# Replacements in an antibody Fv modelled against a Desulfuromonadia toxin

The target was a toxin from Desulfuromonadia, possibly a single domain of it.

Target sequence: MQEFHYFPTPNFAARLSKIEKHDPPGHARILGVIDRLLKNPGDADGWMHGAFQGRLKKYVGRRDYRLIYHWCELCRKEGKKFEDKCGFCQQVQDNSVVFFEIYHKNEANRI

Starting heavy (HC) and light (LC) variable domains, each numbered sequentially: VH: QVQLQQPGTDLVKPGASVKLSCKASGYTFTDHRMHWVKQRPGQGLEWIGNIDPDKGSTNQNEKFKNKATLTVDKSSSTAYMHLSSLTSEDSAVYYCAIGTWKLLYWGQGTTLTVSS VL: DIVMTQSQKFMSTSVGDRVSVTCKASQNVANVVAWYQQKPGQSPKALIYSATRRASGVPDRFTGSGSGTDFTLTISDVQSEDLTEYFCEQNYISPYTFGGGTKLEIK

Modelled complex:
């Protein structure tokens, strides 16, 4: 079982903080999914389209939230596929999972 | 139950080298990176680096790049930190620790004294 | 390197009080901050991680808050065993760095 380093973007952290204030049970479910992805980042529910095209998606709980992420080991094995989109490549280690965004299902048209 | 066993003290002379040990038990050794932390009286805590015990790869604080070398022995579930060219500035308590989001399990620390 | 500043080295408090320990990062560390307690002669003990998450077995009187650059550990209903030292840590960007510590003392 592999252990990965938690690397949220500033945007992801800000969104998570807002959810903690307004939906504490949803926040707890999100943290549980983050914990699982740090042990197995390949356990995605699909791929993103649009602005986040090619990055991974994971549903939370009863599918009321979605996480957008990728992990650096895979990205670098694929020739740093997201280097220009991530912006953190030189600052993060191979064993990192980068969390880009979290959104509620009712916000999907803003993604 | 998770334990990280470190020798309590070590006394060495300036200019010498030392190899500090951290024996892990109560978990699968290869599942967690081993971290090393230095604590000098009045200087606080300094992160030295960590090592992936499965692959042997390291992430190190540049400050300690030429001072500390991190290794593991998978067969004995033991992590090592080799400190070279010792000076009085290296006198400190050295901890090993593991954890994903934070350093959750810590050894009791080895007090290293570098004295002539 | 990211500097974590705990501006008060010592704080005076009384049993039963509410006290807040602050920590400021020299640049944005998102929410990737942990808080540790260290009693004399002991190794550090994790209290809070990801700025607000309580580690297992840590009493409810310990709470963490903040994001970005400003972080706070709050202890409500201070107990005598809480009168010891607290460190913040960022493990966002290598090298991971600790604050200088804050010692809680009896008033």
């Amino acid at each position: 079982m592999q252990e990965f380093h938690y690397f949220p973007t500033p945007n992801f952290a800000a969104r998570l903080s807002k959810i903690e204030k307004h939906d504490p049970p949803g926040h707890a479910r999100i943290l549980g999914v983050i914990d699982r992805l740090l042990k197995n980042p390949g356990d995605a529910d699909g791929w993103m389209h649009g602005a986040f095209q090619g990055r991974l998606k994971k549903y939370v709980g009863r599918r009321d939230y979605r996480l957008i992420y990728h992990w650096c080991e895979l990205c670098r094995k694929e020739g740093k596929k997201f280097e220009d989109k991530c912006g953190f490549c030189q600052q993060v280690q191979d064993n990192s999972v980068v969390f880009f965004e979290i959104y509620h299902k009712n916000e999907a048209n803003r993604i | 139950q998770v334990q990280l066993q470190q020798p309590g003290t070590d006394l060495v002379k300036p200019g010498a080298s030392v190899k500090l040990s951290c024996k892990a038990s109560g978990y699968t050794f290869t599942d967690h990176r081993m971290h090393w932390v230095k604590q000098r009286p009045g200087q606080g805590l300094e992160w030295i680096g960590n090592i992936d015990p499965d692959k042997g790869s390291t992430n190190q604080n540049e400050k300690f790049k030429n001072k500390a070398t991190l290794t593991v022995d998978k067969s004995s579930s033991t992590a090592y930190m080799h400190l070279s060219s010792l000076t009085s500035e290296d006198s400190a308590v050295y901890y090993c620790a593991i954890g994903t989001w934070k350093l959750l399990y810590w050894g009791q620390g080895t007090t290293l004294t570098v004295s002539s | 390197d990211i500097v974590m500043t705990q501006s008060q080295k010592f704080m005076s408090t009384s049993v039963g009080d509410r006290v807040s320990v602050t920590c400021k990062a020299s640049q944005n560390v998102a929410n990737v901050v942990a808080w540790y307690q260290q009693k004399p002669g002991q190794s550090p003990k994790a209290l809070i991680y990801s700025a607000t998450r309580r580690a297992s077995g840590v009493p409810d009187r310990f709470t963490g808050s903040g994001s970005g650059t400003d972080f706070t550990l709050t202890i409500s209903d201070v107990q005598s065993e809480d009168l010891t030292e607290y460190f913040c840590e960022q493990n966002y960007i290598s090298p991971y760095t600790f604050g200088g510590g804050t010692k809680l003392e009896i008033k």

All structures and outcomes were computed, and none was tested by experiment.

1. Design 1 carried LC N31Y and was strongly disfavored by the calculation relative to the starting design. In CDR-L1, LC N31 had packed against A13, in a helix of the target. With tyrosine there, no reliable pose was obtained, so its contacts could not be assigned. The ring may have been too large for the space beside the helix. The starting design remained the running best.

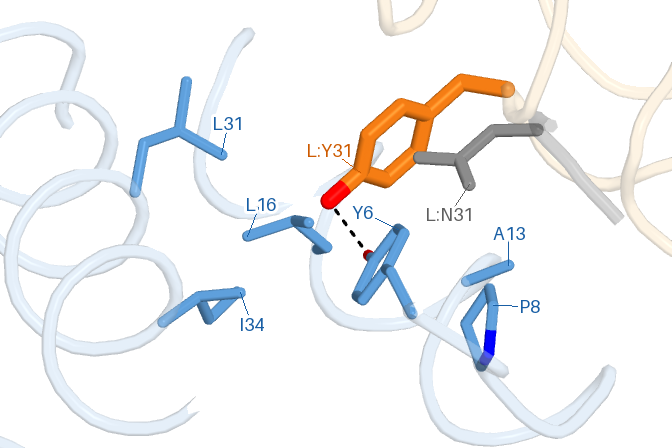
LC N31Y near target Y6, P8, A13 and L16, with the old side chain in gray, the new one in orange and target residues in blue. Dashes in these pictures mark polar contacts in a single prediction; the text goes by what most predictions agree on, which may be fewer bonds.

2. With LC N31D, predicted affinity rose. Aspartate is nearly the same size and shape as asparagine, and it kept the packing on target A13 while adding a negative charge. Elsewhere, HC H32 stopped packing on target E3 and HC R33 on target N95. These contacts did not explain the gain. Design 2 became the running best.

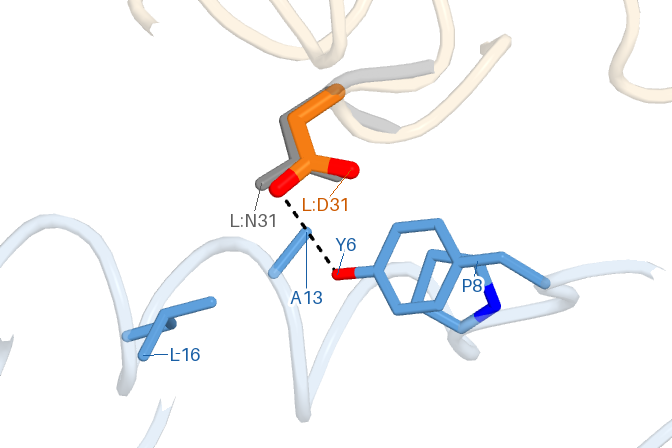
LC N31D shown with target Y6, P8, A13 and L16.

3. The combination of LC N28S and LC I93Y was predicted to be neutral. In CDR-L1, the shorter serine lost the packing of LC N28 on target P10. In CDR-L3, tyrosine preserved the packing of LC I93 on target F7 and Q91 and added a hydrogen bond to Q91. HC W101 also gained packing and a backbone hydrogen bond with target E3. Gains and losses may have cancelled, and neither replacement was kept.

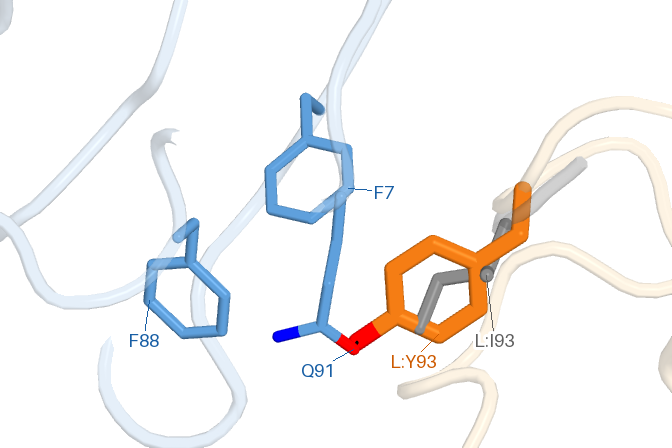
LC I93Y shown with target F7, F88 and Q91.

4. Design 4 combined HC D31N with LC T52S and performed about as well in silico as the running best. Like the aspartate, HC N31 in CDR-H1 packed on target M1 and hydrogen-bonded to its backbone, and it added a backbone-to-backbone bond with target E3. LC position 52, in CDR-L2, only grazed target E20 with either side chain. LC D31 gained packing on target Y6, while LC Y96 lost it on target H5. These conservative replacements were not retained.

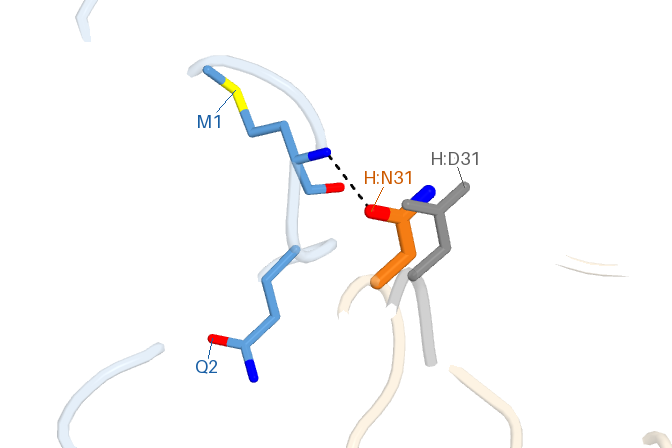
HC D31N shown with target M1 and Q2.

5. Together, LC A30Q and LC R53N were predicted to weaken binding greatly. LC A30 had lain at the edge of contact with target P8, T9, P10 and A13, and LC R53 in CDR-L2 had packed on target L31. The variant could not be placed on the target with confidence. Glutamine may have crowded the alanine's site, or asparagine may have been too short to substitute for arginine, but the two effects were not separated. Design 2 remained the running best.

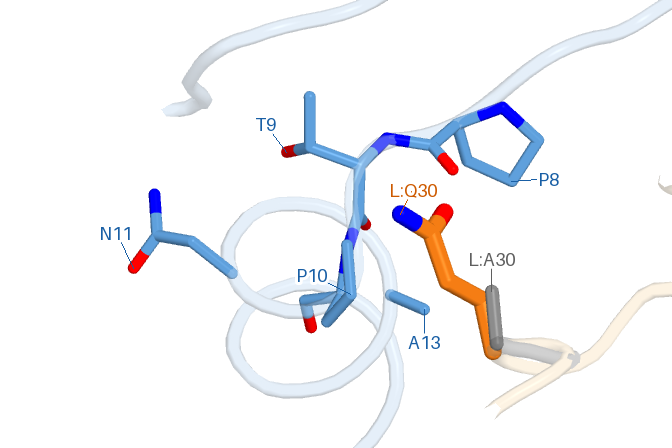
LC A30Q, laid onto the earlier design's pose, with target P8, T9, P10, N11 and A13.

6. Design 6, with HC D31S and HC T100S, outperformed the running best in silico. HC S31 gave up the aspartate's contacts with target M1 and formed a backbone-to-backbone hydrogen bond with target E3. In CDR-H3, HC S100 kept the threonine's hydrogen bond and packing with E3. HC H32 regained packing on E3, and HC R33 packed on target Q93 and hydrogen-bonded to N95, although LC Y96 lost its packing on target H5. Smaller side chains may have let the HC loops settle against the target's N-terminus, but neither replacement could be credited alone. Both were carried forward.

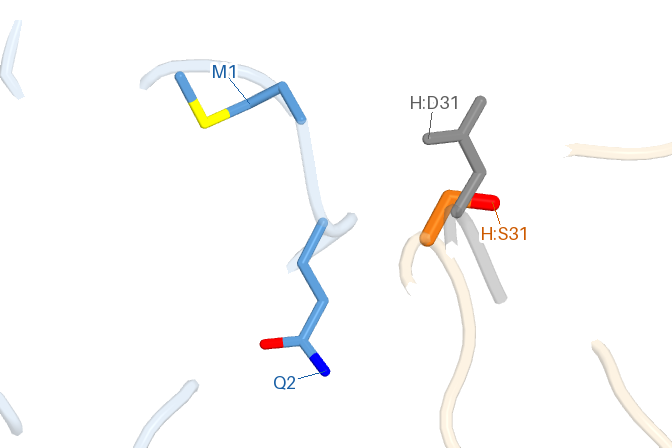
HC D31S shown with target M1 and Q2.

7. HC S100R lowered predicted affinity. In place of the serine's hydrogen bond to target E3, arginine formed salt bridges with E3 and D35, but it also brought its positive charge close to target K39. HC H32 lost its packing on E3 and HC R33 its contacts with target Q93 and N95, while HC D52 gained packing on target Q2. Repulsion and the disturbance of neighboring contacts probably outweighed the salt bridges. Serine was retained.

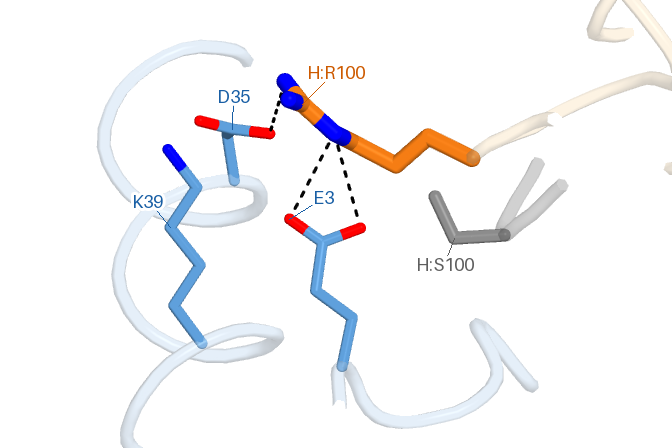
HC S100R shown with target E3, D35 and K39.

8. Design 8 paired HC R33Y with LC D31Y and underperformed by a wide margin in silico. In the running best, HC R33 contacted target Q93 and N95, and LC D31 hydrogen-bonded to target Y6 and packed on Y6 and A13. The variant yielded no dependable pose. Tyrosine at LC 31 had done the same by itself in design 1 and was a sufficient likely cause, leaving the effect of HC R33Y unknown. Both replacements were discarded.

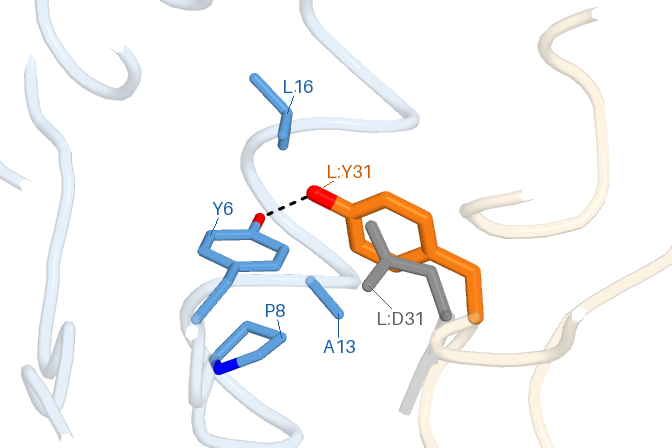
LC D31Y shown with target Y6, P8, A13 and L16.

9. The replacement LC V32I was predicted to be deleterious. Isoleucine packed on target Y6 and P8 as valine had, but the adjacent LC D31 lost its hydrogen bond to Y6, and HC H32 and HC S100 no longer packed on target E3. LC R53 gained a salt bridge with target E20. The extra methylene may have shifted the Fv at a site that valine already filled. Design 6 remained the running best.

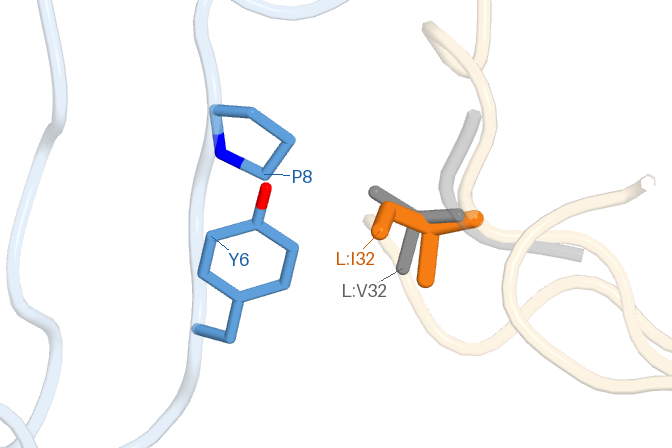
LC V32I shown with target Y6 and P8.

10. HC S31N left predicted affinity essentially unchanged. Asparagine kept the backbone bond with target E3 and restored both packing on target M1 and a hydrogen bond to its backbone. LC S94 also gained a backbone-to-backbone bond with target Q91. Contact with M1 thus appeared to be worth little, perhaps because chain ends tend to be mobile. The replacement was not kept.

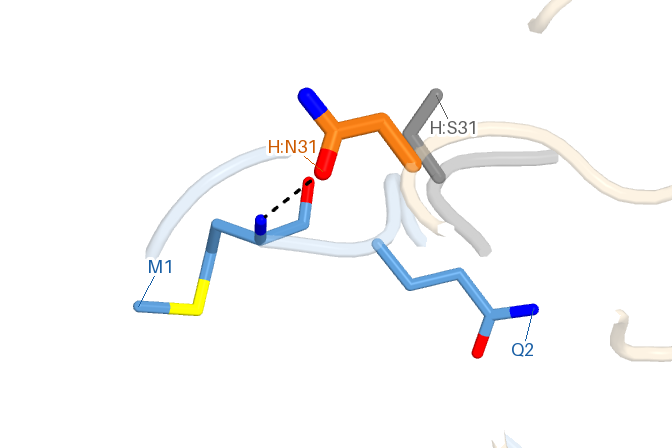
HC S31N shown with target M1 and Q2.

11. The calculation neither favored nor disfavored HC D52N. At this CDR-H2 position, asparagine maintained the aspartate's hydrogen bond to target Q2 and added packing on it. HC H32 gained a hydrogen bond to target E3, and HC R33 lost one to target N95. A glutamine can pair with either an amide or a carboxylate, so the charge was apparently dispensable. The running best kept its aspartate.

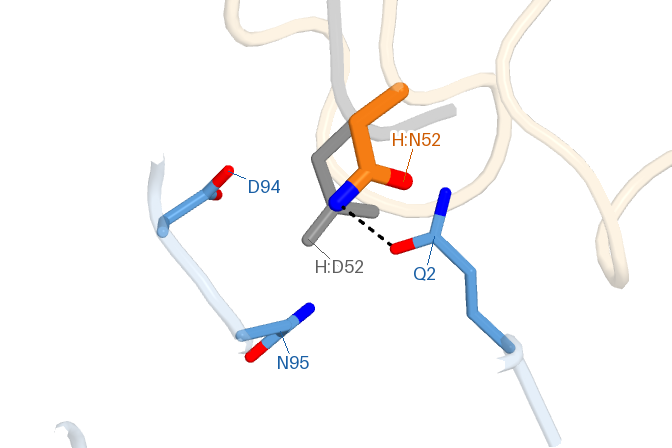
HC D52N shown with target Q2, D94 and N95.

12. Predicted affinity fell sharply with LC Y92M. In CDR-L3, tyrosine had packed on target F7 and P8 and hydrogen-bonded to the P8 backbone, whereas methionine reached only F7. LC N28 also lost its packing on target P10 and LC D31 on target A13, although LC R53 gained a salt bridge with target D35. A flexible side chain with no ring or hydrogen-bond donor probably could not secure this stretch of the target. The replacement was rejected.

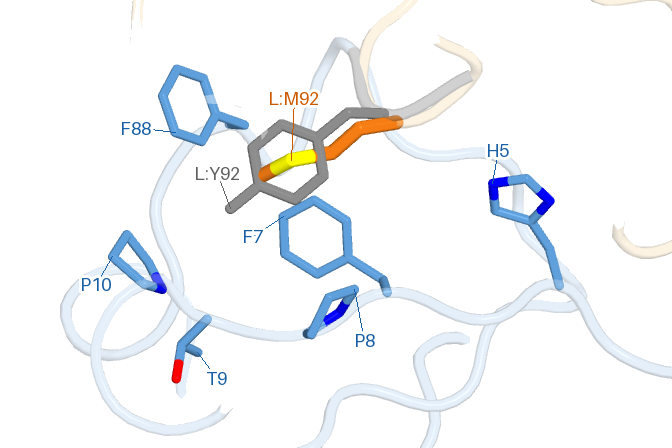
LC Y92M shown with target H5, F7, P8, T9, P10 and F88.

13. Design 13, carrying LC Y92W, was on a par with the running best in silico. Tryptophan retained the packing on target F7 and P8 and the hydrogen bond to the P8 backbone, and it extended to P10 and F88. LC Y96 gained packing on target H5, and HC R33 lost it on target Q93. Taken with design 12, this suggested that an aromatic ring bearing a donor mattered, whereas extra ring area added little. Tyrosine stayed in place.

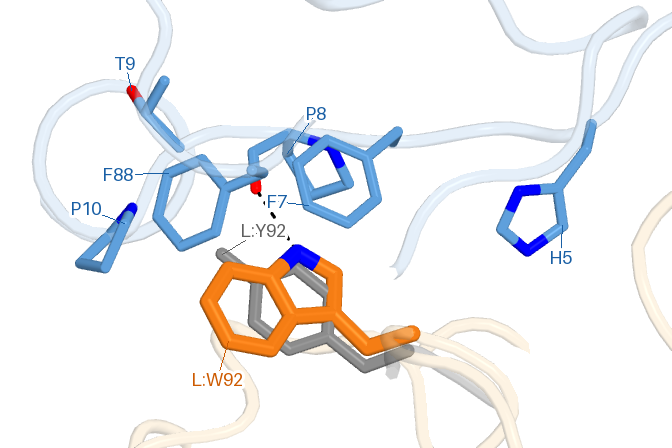
LC Y92W shown with target H5, F7, P8, T9, P10 and F88.

14. LC S94V was predicted to strengthen binding. The CDR-L3 serine had made only marginal contact with Q91, in a loop of the target. With valine, the backbone at this position hydrogen-bonded to Q91, including to its backbone, while HC R33 lost packing on target Q93. Valine cannot hydrogen-bond through its side chain, so its β-branching may have helped by holding the main chain in a suitable conformation. Design 14 became the running best.

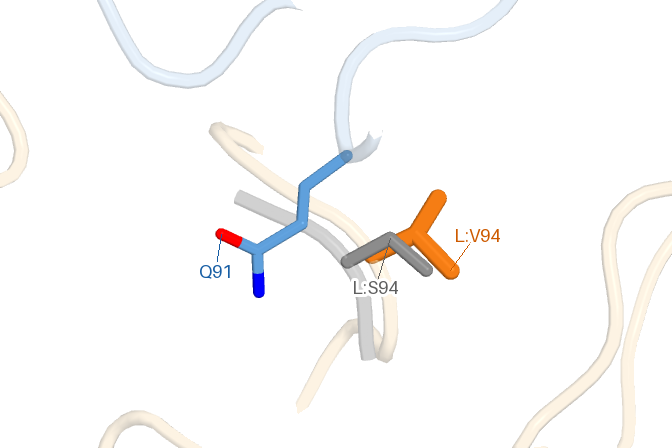
LC S94V shown with target Q91.

15. Design 15 introduced HC R33W and HC W101Q and was favored by the calculation. HC R33 had contacted only target N95. Tryptophan lost that hydrogen bond but formed one with target Q2 and packed on Q2, Q93 and N95. In CDR-H3, HC Q101 kept the former tryptophan's packing on target Y6 and L38 but lost I34 and D35, including a hydrogen bond to D35. HC S100 gained a hydrogen bond to the backbone of target F4. The indole may have bridged the target's N-terminus and its Q93–N95 loop, or the slimmer glutamine may have eased the fit of CDR-H3. Their contributions were not isolated, and both were carried forward.

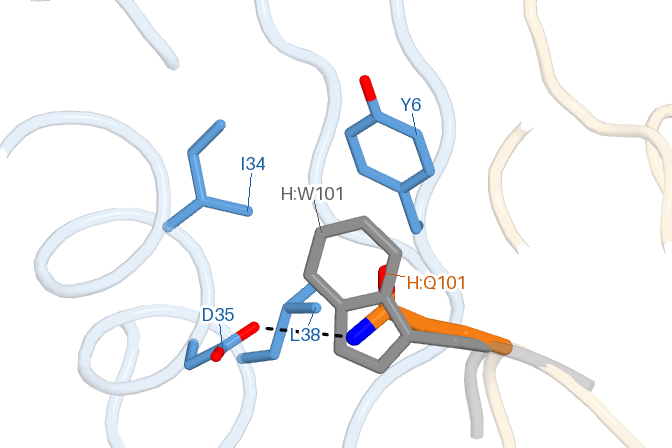
HC W101Q shown with target Y6, I34, D35 and L38.

16. LC V32P combined with LC R53K was predicted to be highly deleterious. Proline still packed on target Y6 and P8, and lysine preserved the arginine's packing on target L31 and salt bridge with D35. HC W33 lost its hydrogen bond and packing with target Q2, while LC Y96 gained a hydrogen bond to target H5. These changes did not readily account for so large a fall. Proline may have strained CDR-L1, but it was not tested alone. Neither replacement was adopted.

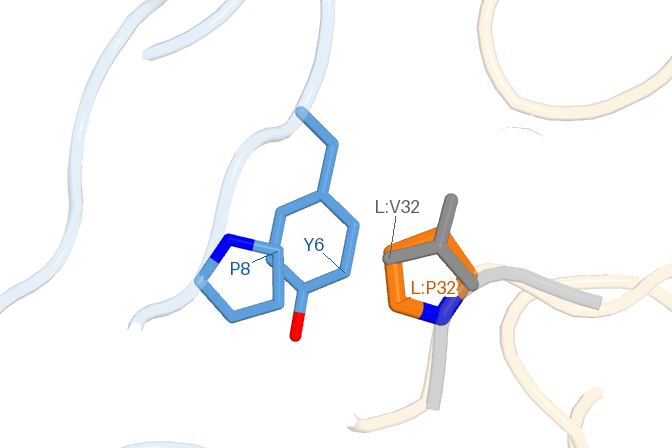
LC V32P shown with target Y6 and P8.

17. HC S31R made no appreciable difference to predicted affinity. Arginine lost the backbone bond with target E3 and only brushed M1, Q2 and E3, and HC W33 lost its packing on Q2. As in design 10, the position appeared tolerant of different side chains. Serine was retained.

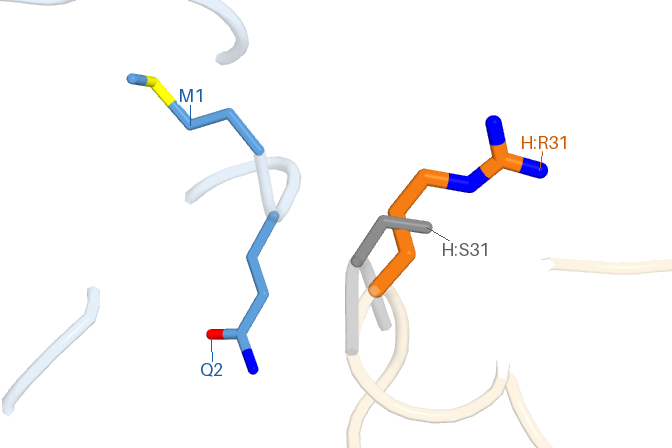
HC S31R shown with target M1 and Q2.

Design 15 was the best overall. It carried HC D31S, R33W, T100S and W101Q together with LC N31D and S94V, had a confidently modelled interface, and far outperformed the starting design in silico.

Final sequences: VH: QVQLQQPGTDLVKPGASVKLSCKASGYTFTSHWMHWVKQRPGQGLEWIGNIDPDKGSTNQNEKFKNKATLTVDKSSSTAYMHLSSLTSEDSAVYYCAIGSQKLLYWGQGTTLTVSS VL: DIVMTQSQKFMSTSVGDRVSVTCKASQNVADVVAWYQQKPGQSPKALIYSATRRASGVPDRFTGSGSGTDFTLTISDVQSEDLTEYFCEQNYIVPYTFGGGTKLEIK

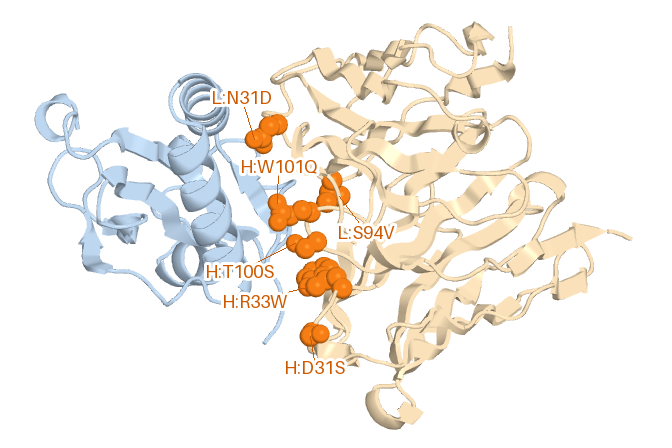
The whole final complex, with the target in pale blue, the binder in pale orange and the side chains that differ from the start as orange spheres.

Overall, the predictions favored a close LC fit along target Y6–A13. This called for an aromatic hydrogen-bond donor, tyrosine or tryptophan, at LC 92 against target F7 and P8, valine at LC 32 against Y6 and P8, and a compact aspartate at LC 31 beside Y6 and A13. Valine was preferred to serine at LC 94, where the backbone paired with target Q91. LC R53 met target L31 and D35 and was replaced only in pairs that were strongly disfavored.

On the HC side, the predictions favored a small hydroxyl side chain at position 100 next to target E3 and F4, with serine introduced there alongside HC S31. They also favored HC W33, spanning target Q2, Q93 and N95, in combination with HC Q101 on Y6 and L38. HC 31 tolerated serine, asparagine or arginine, and HC 52 accepted aspartate or asparagine opposite target Q2. HC K55 formed a salt bridge with target E73 but was never varied.

The calculation argued against tyrosine at LC 31, isoleucine at LC 32, methionine at LC 92, arginine at HC 100 near target K39, and the LC pairs A30Q/R53N and V32P/R53K. Added contacts or salt bridges did not by themselves ensure a rise in predicted affinity.